# Designing a minibinder for an NFACT domain protein

The target is an NFACT RNA-binding domain-containing protein from Tritrichomonadida, possibly just one domain of it: MVIIYQIDDHTIWVGVDQFENEELIHFSQRFMEQSGLTLMWYHVDKFSSPHAYVRLHEGETTVPKKLADICCQICKDGSIEGTKHPAVDVVYTPASNLAKSKGMNPGQVSFHNRKLVGVEHGVRKINQILKFITTVRSECTVKDLEQELEDLVANKKKSKGKKVQNDDDWDDGGDDWGEPVKKDPRETAKDAKRMFDDIPKAEFNPNMEDDFM

The starting binder has 92 residues: SRAAARAEIERLRERYRILRALAELAREDSEEEEEIAFLLREAGRILRAYKRSGGRAKVDLRFLRYLVYGLIDLLRPRFERYEEREREARAQ

A model of the two together, with the target as the first chain:
Amino acid sequence: MVIIYQIDDHTIWVGVDQFENEELIHFSQRFMEQSGLTLMWYHVDKFSSPHAYVRLHEGETTVPKKLADICCQICKDGSIEGTKHPAVDVVYTPASNLAKSKGMNPGQVSFHNRKLVGVEHGVRKINQILKFITTVRSECTVKDLEQELEDLVANKKKSKGKKVQNDDDWDDGGDDWGEPVKKDPRETAKDAKRMFDDIPKAEFNPNMEDDFM
Amino acid sequence: SRAAARAEIERLRERYRILRALAELAREDSEEEEEIAFLLREAGRILRAYKRSGGRAKVDLRFLRYLVYGLIDLLRPRFERYEEREREARAQ
């Protein structure tokens, strides 16, 4: 069963074993050819890992930072050897860049053009992301994905799609809150104490609105 | 409702501001530092985009809650350790 994560208006596909990974490699390339959409493949460098694919919208060539971070977490958390390291590198490339040759194991790949391969360095486990994605997890078959591709192609003939603007247009420069990070330590401690006194120590459930009020 | 969502975003923003200052004040040399830095960066990106848009930017409120409460979970025990060290230092 293929694992599916629905994040905003994007879909992530994850193969659960080497045989499903192999099937998804072939399907993802067929998907890109027929739909014209990009699937961005993610995998831990140097170790076995899940294969995660982000489906991009028409005209998108860059994965939104949120989705990229989630894929890196999926890949690291699902890599048996990778989880023994505090940090790993995660590589990514369009699925069309994945190459298969005779003699490769199921799910094993090389690249047609290494210059198209990106790397996220120093990926560490982020528990809150891993918890969040459990809330949007589902399962399907590759056959379900094949049906979805058929539907996409049929709808493309009827209506040329709208492009989604790239959400990575963030200003990651300085902080414009007006307060410097370094404050009077006593004022910071007072603020923190008041804040924590207002928040119960019970585990927060982000799926429930205002259950503390 | 949109008003309820905006009110919660503003509460999360105020908590984020305090948590950022606390992370600097009570910095420890631990494996947690990279996780805290990640959560601060990503929550900060969301909150800055929201402010820059005048509150019109779409916010995944559930995701933002996970980031901010992740910071709370990591920094509350650290703050308790910081307070204990400060009490002991004053007793010296």

## The site

Binder helix 1 lies along target Trp177, Ala192, Met195 and Phe196. Helix 2 meets target Asp69, Arg124, Ile126 and Ile129, while helix 3 runs from target Lys66 and Phe132 to Phe204 and Phe196. Every structure and binding effect described here comes from computation, not experiment.

Each design mutates the binder of the running best, initially the starting sequence.

## Helix 3 and the interface edges

Is there any binding benefit from Glu8→Pro + Glu34→Lys?

Yes, a predicted benefit, and both carry forward. Pro8 in helix 1 reaches target Phe212, where glutamate had no lasting partner. Lys34 in helix 2 still rests against target Arg124 but brings like charges together, so the contacts explain the gain only partly.

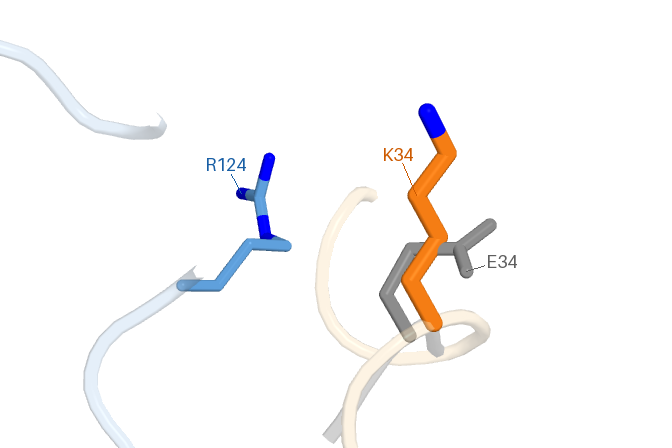
Glu34→Lys beside target Arg124, with the old side chain gray, the new one orange and target residues blue. Dashes in these pictures mark polar contacts in a single prediction; a bond that most other predictions lack is treated as absent in the text.

Where does Lys51→Arg + Tyr66→Phe stand relative to the running best?

Behind it in predicted binding. Arg51 in helix 2 settles against target Trp177, which lysine only grazed. Phe66 in helix 3 keeps target Lys131, Phe132, Phe204 and Pro206 but trades Gln128 for Thr135. The tyrosine hydroxyl may suit this partly polar spot, though either mutation could be responsible.

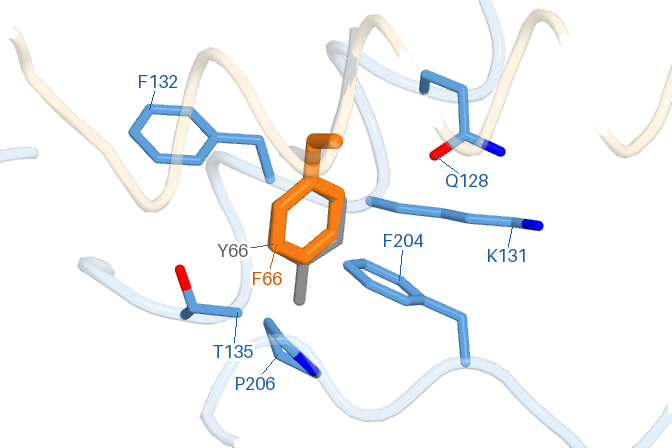
Tyr66→Phe among target Gln128, Lys131, Phe132, Thr135, Phe204 and Pro206.

Is Arg15→Glu + Phe63→Tyr an upgrade?

Yes, a predicted upgrade, and both are kept. Glu15 in helix 1 retains target Met195 but loses Ile199. Tyr63 in helix 3 adds target Ile70 and Ile129 to the Lys66 and Phe132 that phenylalanine touched, plausibly filling the space more completely.

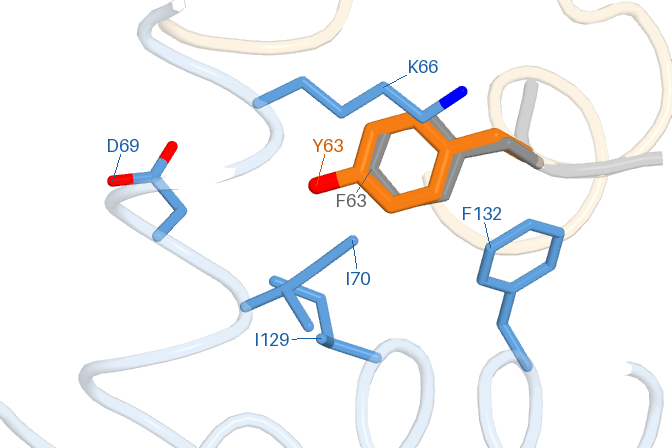
Phe63→Tyr with target Lys66, Ile70, Ile129 and Phe132.

Is this binder improved by Glu15→Asn + Tyr69→Phe?

Apparently not; predicted binding is about the same, so neither is kept. Asn15 still touches target Met195. Phe69 in helix 3 keeps target Phe204 and adds Ile199, while binder Tyr63 loses target Ile70. Neither the charge at 15 nor the hydroxyl at 69 seems essential.

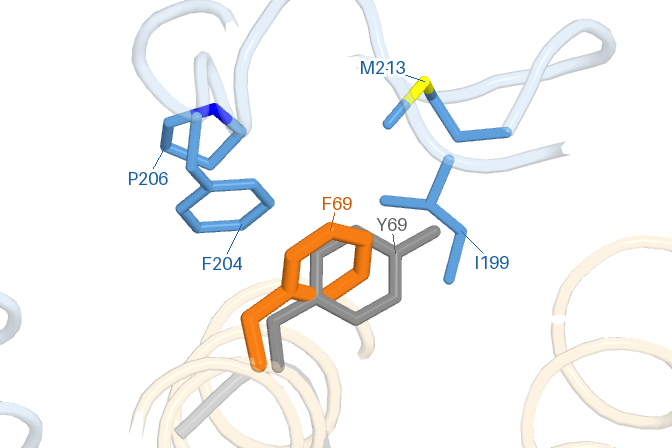
Tyr69→Phe near target Ile199, Phe204 and Pro206.

## Helix 2, the loop and nearby residues

What is Glu42→Trp + Asp60→Trp likely to do to binding?

It is predicted to diminish it sharply. Glu42 in helix 2 and Asp60 in the loop formed salt bridges with target Lys65 and Lys66, respectively. Trp42 now hydrogen-bonds to target Asp69 and Trp60 to target Asp8, but the bridges vanish and the pose shifts. Bulky rings seem a poor exchange for acids beside these lysines.

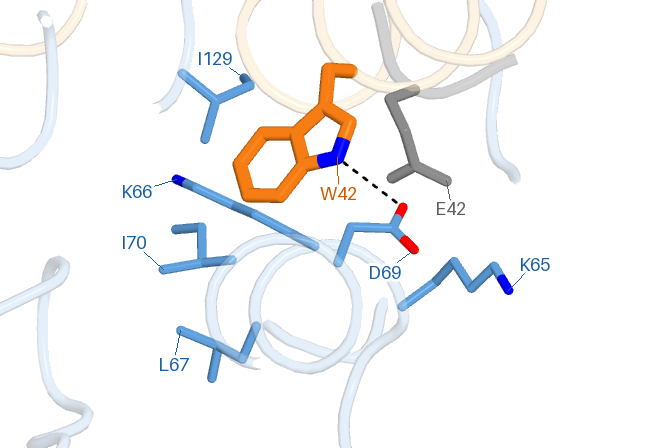
Glu42→Trp with target Lys65, Lys66, Asp69 and Ile70.

Does binding gain anything from Leu39→Phe + Arg48→Glu?

No, the pair is a severe predicted liability. In helix 2, Leu39 only brushed target Ile126, while Arg48 formed a salt bridge with target Asp172. Glutamate could be repelled by that acidic loop, but the variant cannot be placed reliably, so its contacts are unknown.

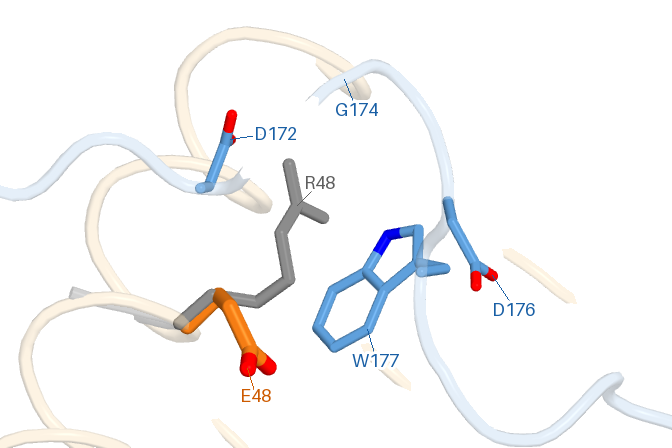
Arg48→Glu, laid onto the earlier design's pose, near target Asp172, Asp176 and Trp177.

How does Pro8→Glu + Tyr63→Phe compare with the running best?

It falls far behind in predicted binding. Glu8 gives up target Phe212, and Phe63 loses target Ile70 and Ile129. Binder Asp73 also loses its hydrogen bond to target Gln128. The result fits a preference for tyrosine at 63, without isolating it.

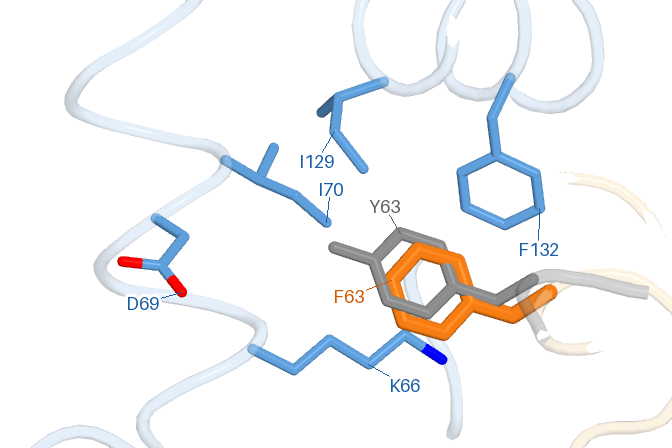
Tyr63→Phe with target Lys66, Ile70, Ile129 and Phe132.

Would Phe38→Trp + Asp73→Asn be an upgrade?

No, it is a predicted sideways move and is not adopted. Trp38 in helix 2 meets the same target Asp69, Ile126 and Ile129 as phenylalanine. Asn73 in helix 3 drops the hydrogen bond to target Gln128, and binder Tyr63 loses its isoleucine contacts. The larger ring appears tolerated, and those losses are evidently not always costly.

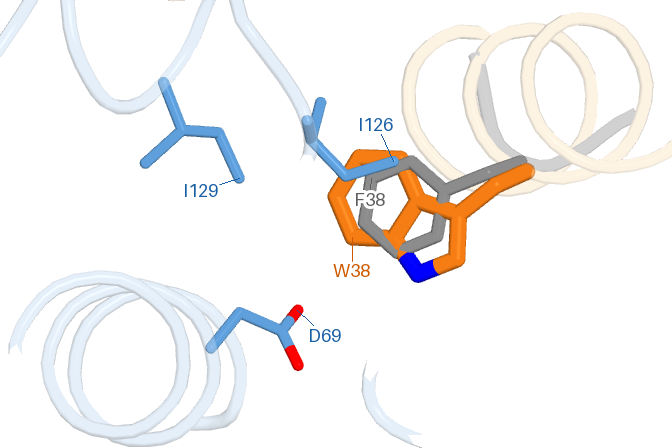
Phe38→Trp against target Asp69, Ile126 and Ile129.

Does Glu31→Tyr + Arg48→Ala improve the binder?

It appears not; predicted binding worsens. These helix 2 mutations remove the salt bridges from Glu31 to target Arg124 and from Arg48 to target Asp172. Tyr31 finds no stable partner and Ala48 merely skims target Trp177, so lost charge pairing is a reasonable explanation.

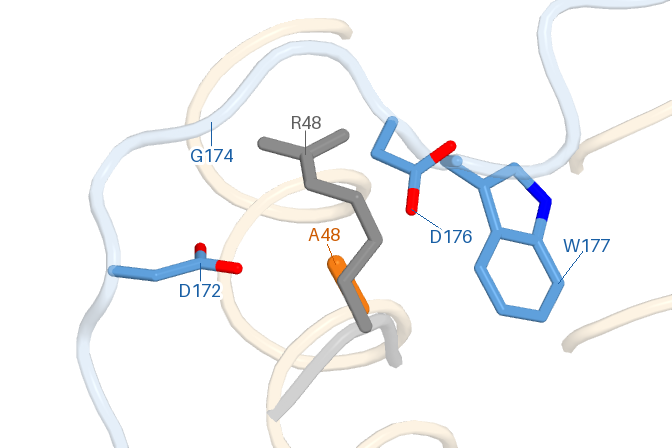
Arg48→Ala near target Asp172, Asp176 and Trp177.

## Around target Phe132 and Pro206

What effect is Lys34→Pro + Tyr66→Arg likely to have?

A large predicted loss of binding. Tyr66 lay among target Gln128, Lys131, Phe132 and Pro206 and hydrogen-bonded to Asn207. In a shifted pose, Arg66 meets target Phe212 instead. Pro34 leaves target Arg124 and may also distort helix 2, since proline lacks a backbone hydrogen-bond donor.

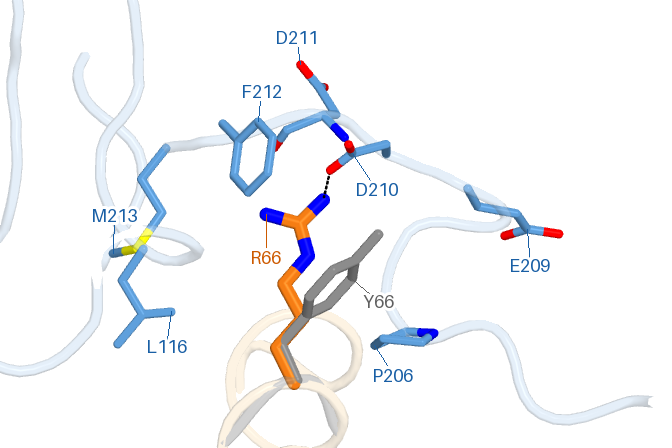
Tyr66→Arg, with the old binder laid onto the new pose, near target Pro206 and Phe212.

Is there any benefit from Glu15→Asn + Tyr66→Arg?

None; it is predicted to be a major liability. Asn15 stays on target Met195, but Arg66 retains only target Pro206 and the pose moves again. Since Asn15 appeared harmless earlier, suspicion falls on arginine, which may fit poorly beside target Lys131 and Phe132.

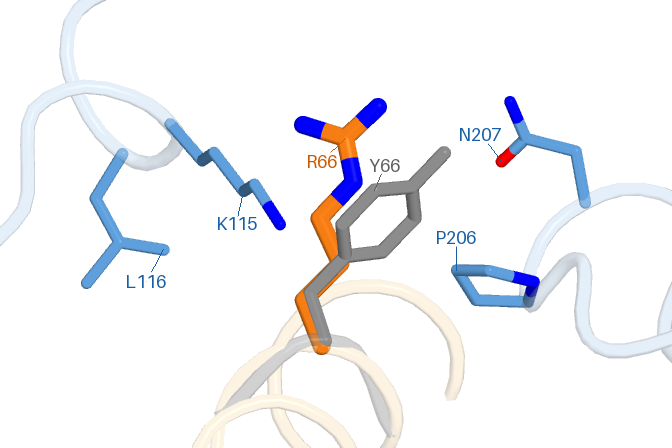
Tyr66→Arg, with the old binder laid onto the new pose, near target Leu116, Pro206 and Asn207.

Where does Tyr66→Gln + Phe79→Gln stand against the running best?

Far behind in predicted binding. Gln66 touches target Leu116 and Pro206 in a displaced pose. Further along helix 3, Gln79 keeps target Ala192, Lys193 and Phe196 and hydrogen-bonds to the Ala189 backbone. Neutral glutamine accompanies a shift just as arginine does, suggesting that the ring at 66 helps seat the binder.

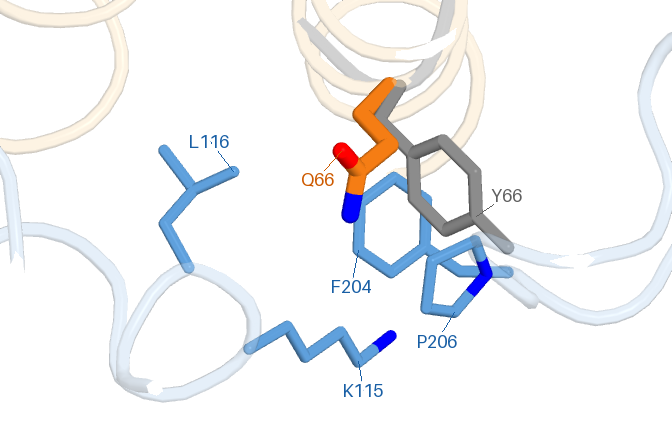
Tyr66→Gln, with the old binder laid onto the new pose, near target Leu116, Phe204 and Pro206.

## Helix 1, helix 2 and their neighbors

Is Arg17→Gln + Leu22→Lys an upgrade?

No, it is a steep predicted downgrade. In helix 1, Gln17 removes a like-charge encounter with target Lys183 but makes only faint contacts. Lys22 keeps leucine's partners, target Ala192 and Phe196, adds Ala189 and hydrogen-bonds to the Ala192 backbone. Burying a charge in this nonpolar patch probably costs more than the bond repays.

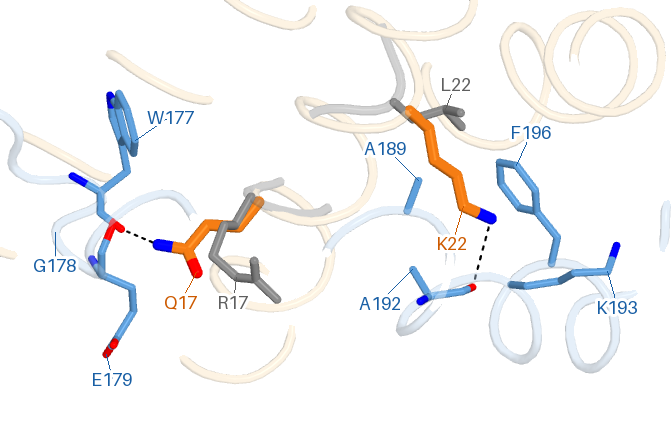
Arg17→Gln + Leu22→Lys with target Trp177, Ala189, Ala192 and Phe196.

Is the binder improved by Pro8→Glu + Lys34→Gln?

It appears so; predicted binding improves, and both carry forward. Glu8 loses target Phe212, while Gln34 stays against target Arg124 without a positive charge. Binder Arg17 gains target Trp177, Leu39 gains Gln128, and Glu35 hydrogen-bonds to the Asn127 backbone, although the Glu31 salt bridge disappears. Pro8 thus seems dispensable, pointing to Tyr63→Phe as the likelier cause of the earlier loss.

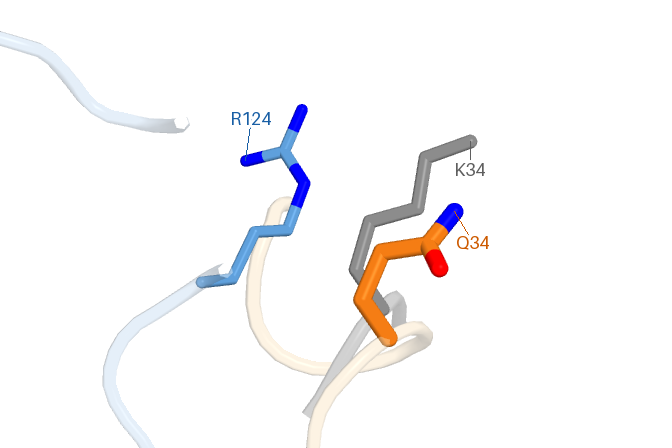
Lys34→Gln beside target Arg124.

What is Glu35→Trp + Arg45→His likely to do?

It is predicted to weaken binding greatly. In helix 2, Glu35 lay against target Ile126 and bonded to the Asn127 backbone. Trp35 instead meets target Lys65 and Lys66 in a different pose, while His45 loses arginine's marginal contact with Lys66. Tryptophan may be too bulky for the original position.

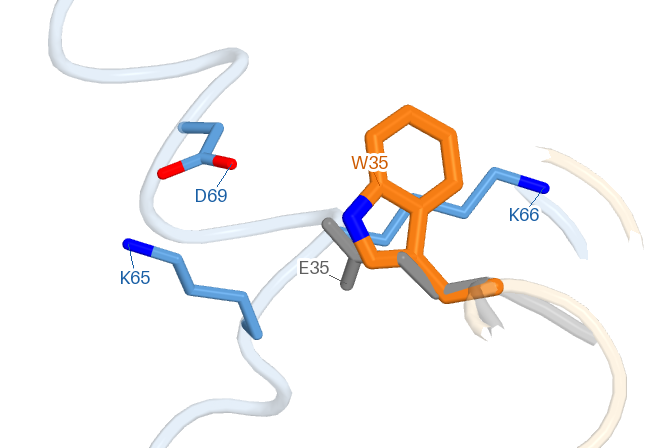
Glu35→Trp, with the old binder laid onto the new pose, near target Lys65, Lys66 and Asp69.

Does binding benefit from Arg45→Lys + Phe79→Glu?

No, the pair is a heavy predicted liability. Lys45 sits near the like charge of target Lys65. Glu79 keeps target Lys193 and Phe196 but loses Ala189 and Ala192. As with glutamine, a polar side chain probably covers this largely hydrophobic surface less well than phenylalanine.

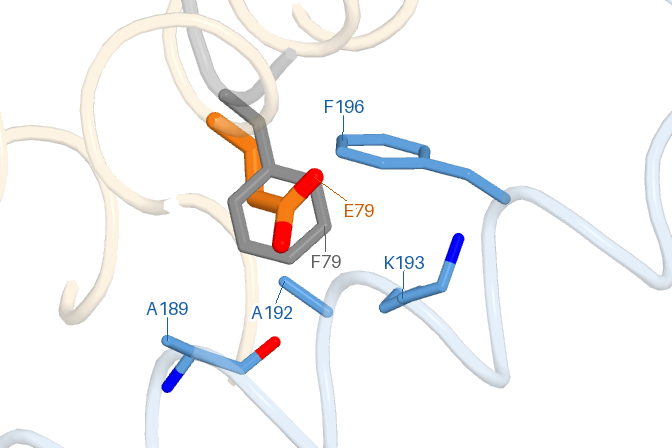
Phe79→Glu with target Ala189, Ala192, Lys193 and Phe196.

How does Arg20→Leu + Asp60→Ile compare with the running best?

It is far behind in predicted binding. Leu20 in helix 1 rests on target Pro180, which arginine scarcely reached. Ile60 meets target Gly59 in a different pose, and the Lys66 salt bridge is gone. Both replacements of Asp60 accompany a moved binder, suggesting that this bridge helps orient it.

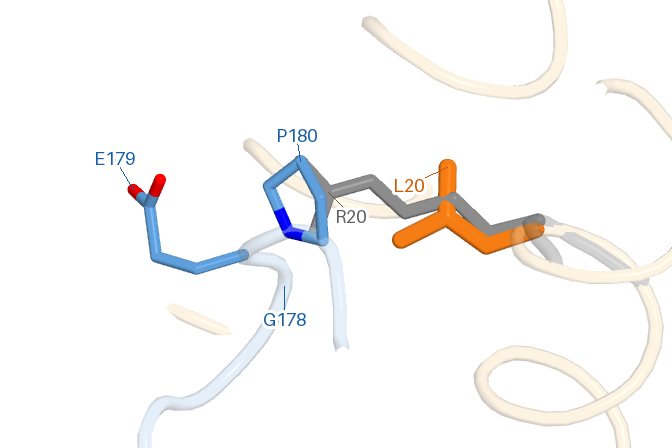
Arg20→Leu, with the old binder laid onto the new pose, near target Gly178, Glu179 and Pro180.

## The whole interface

The best design overall carries Arg15→Glu + Glu34→Gln + Phe63→Tyr, with position 8 back to glutamate. It has a confidently modelled interface and is predicted to bind far better than the start: SRAAARAEIERLREEYRILRALAELAREDSEEEQEIAFLLREAGRILRAYKRSGGRAKVDLRYLRYLVYGLIDLLRPRFERYEEREREARAQ

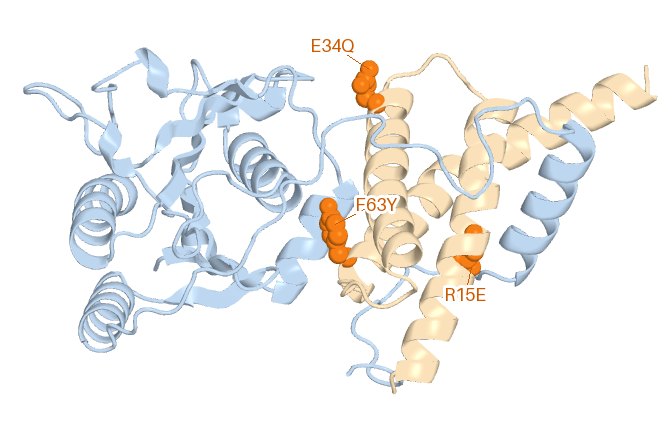
The final complex, with the target pale blue, the binder pale orange and side chains that differ from the start as orange spheres.

Because mutations came in pairs, preferences at single positions remain inferences. The predictions favor an aromatic core: binder Tyr63 against target Lys66, Ile129 and Phe132, Tyr66 against target Phe132 and Pro206, and phenylalanine or tryptophan at 38 over target Ile126. They also favor nonpolar Leu22 and Phe79 around target Phe196. Binder Ile18, Leu19, Ile72 and Arg76 contact that same region but are untested.

Around this core, the predictions favor binder Asp60 paired with target Lys66, Glu35 at the target Asn127 backbone, neutral Gln34 beside target Arg124, and arginine retained at 48. Positions 8, 15 and 69 look more forgiving. The predictions argue against losing the ring at 66, putting polar or charged side chains at 22 or 79, and replacing the acids at 35, 42 or 60 with bulky hydrophobic residues.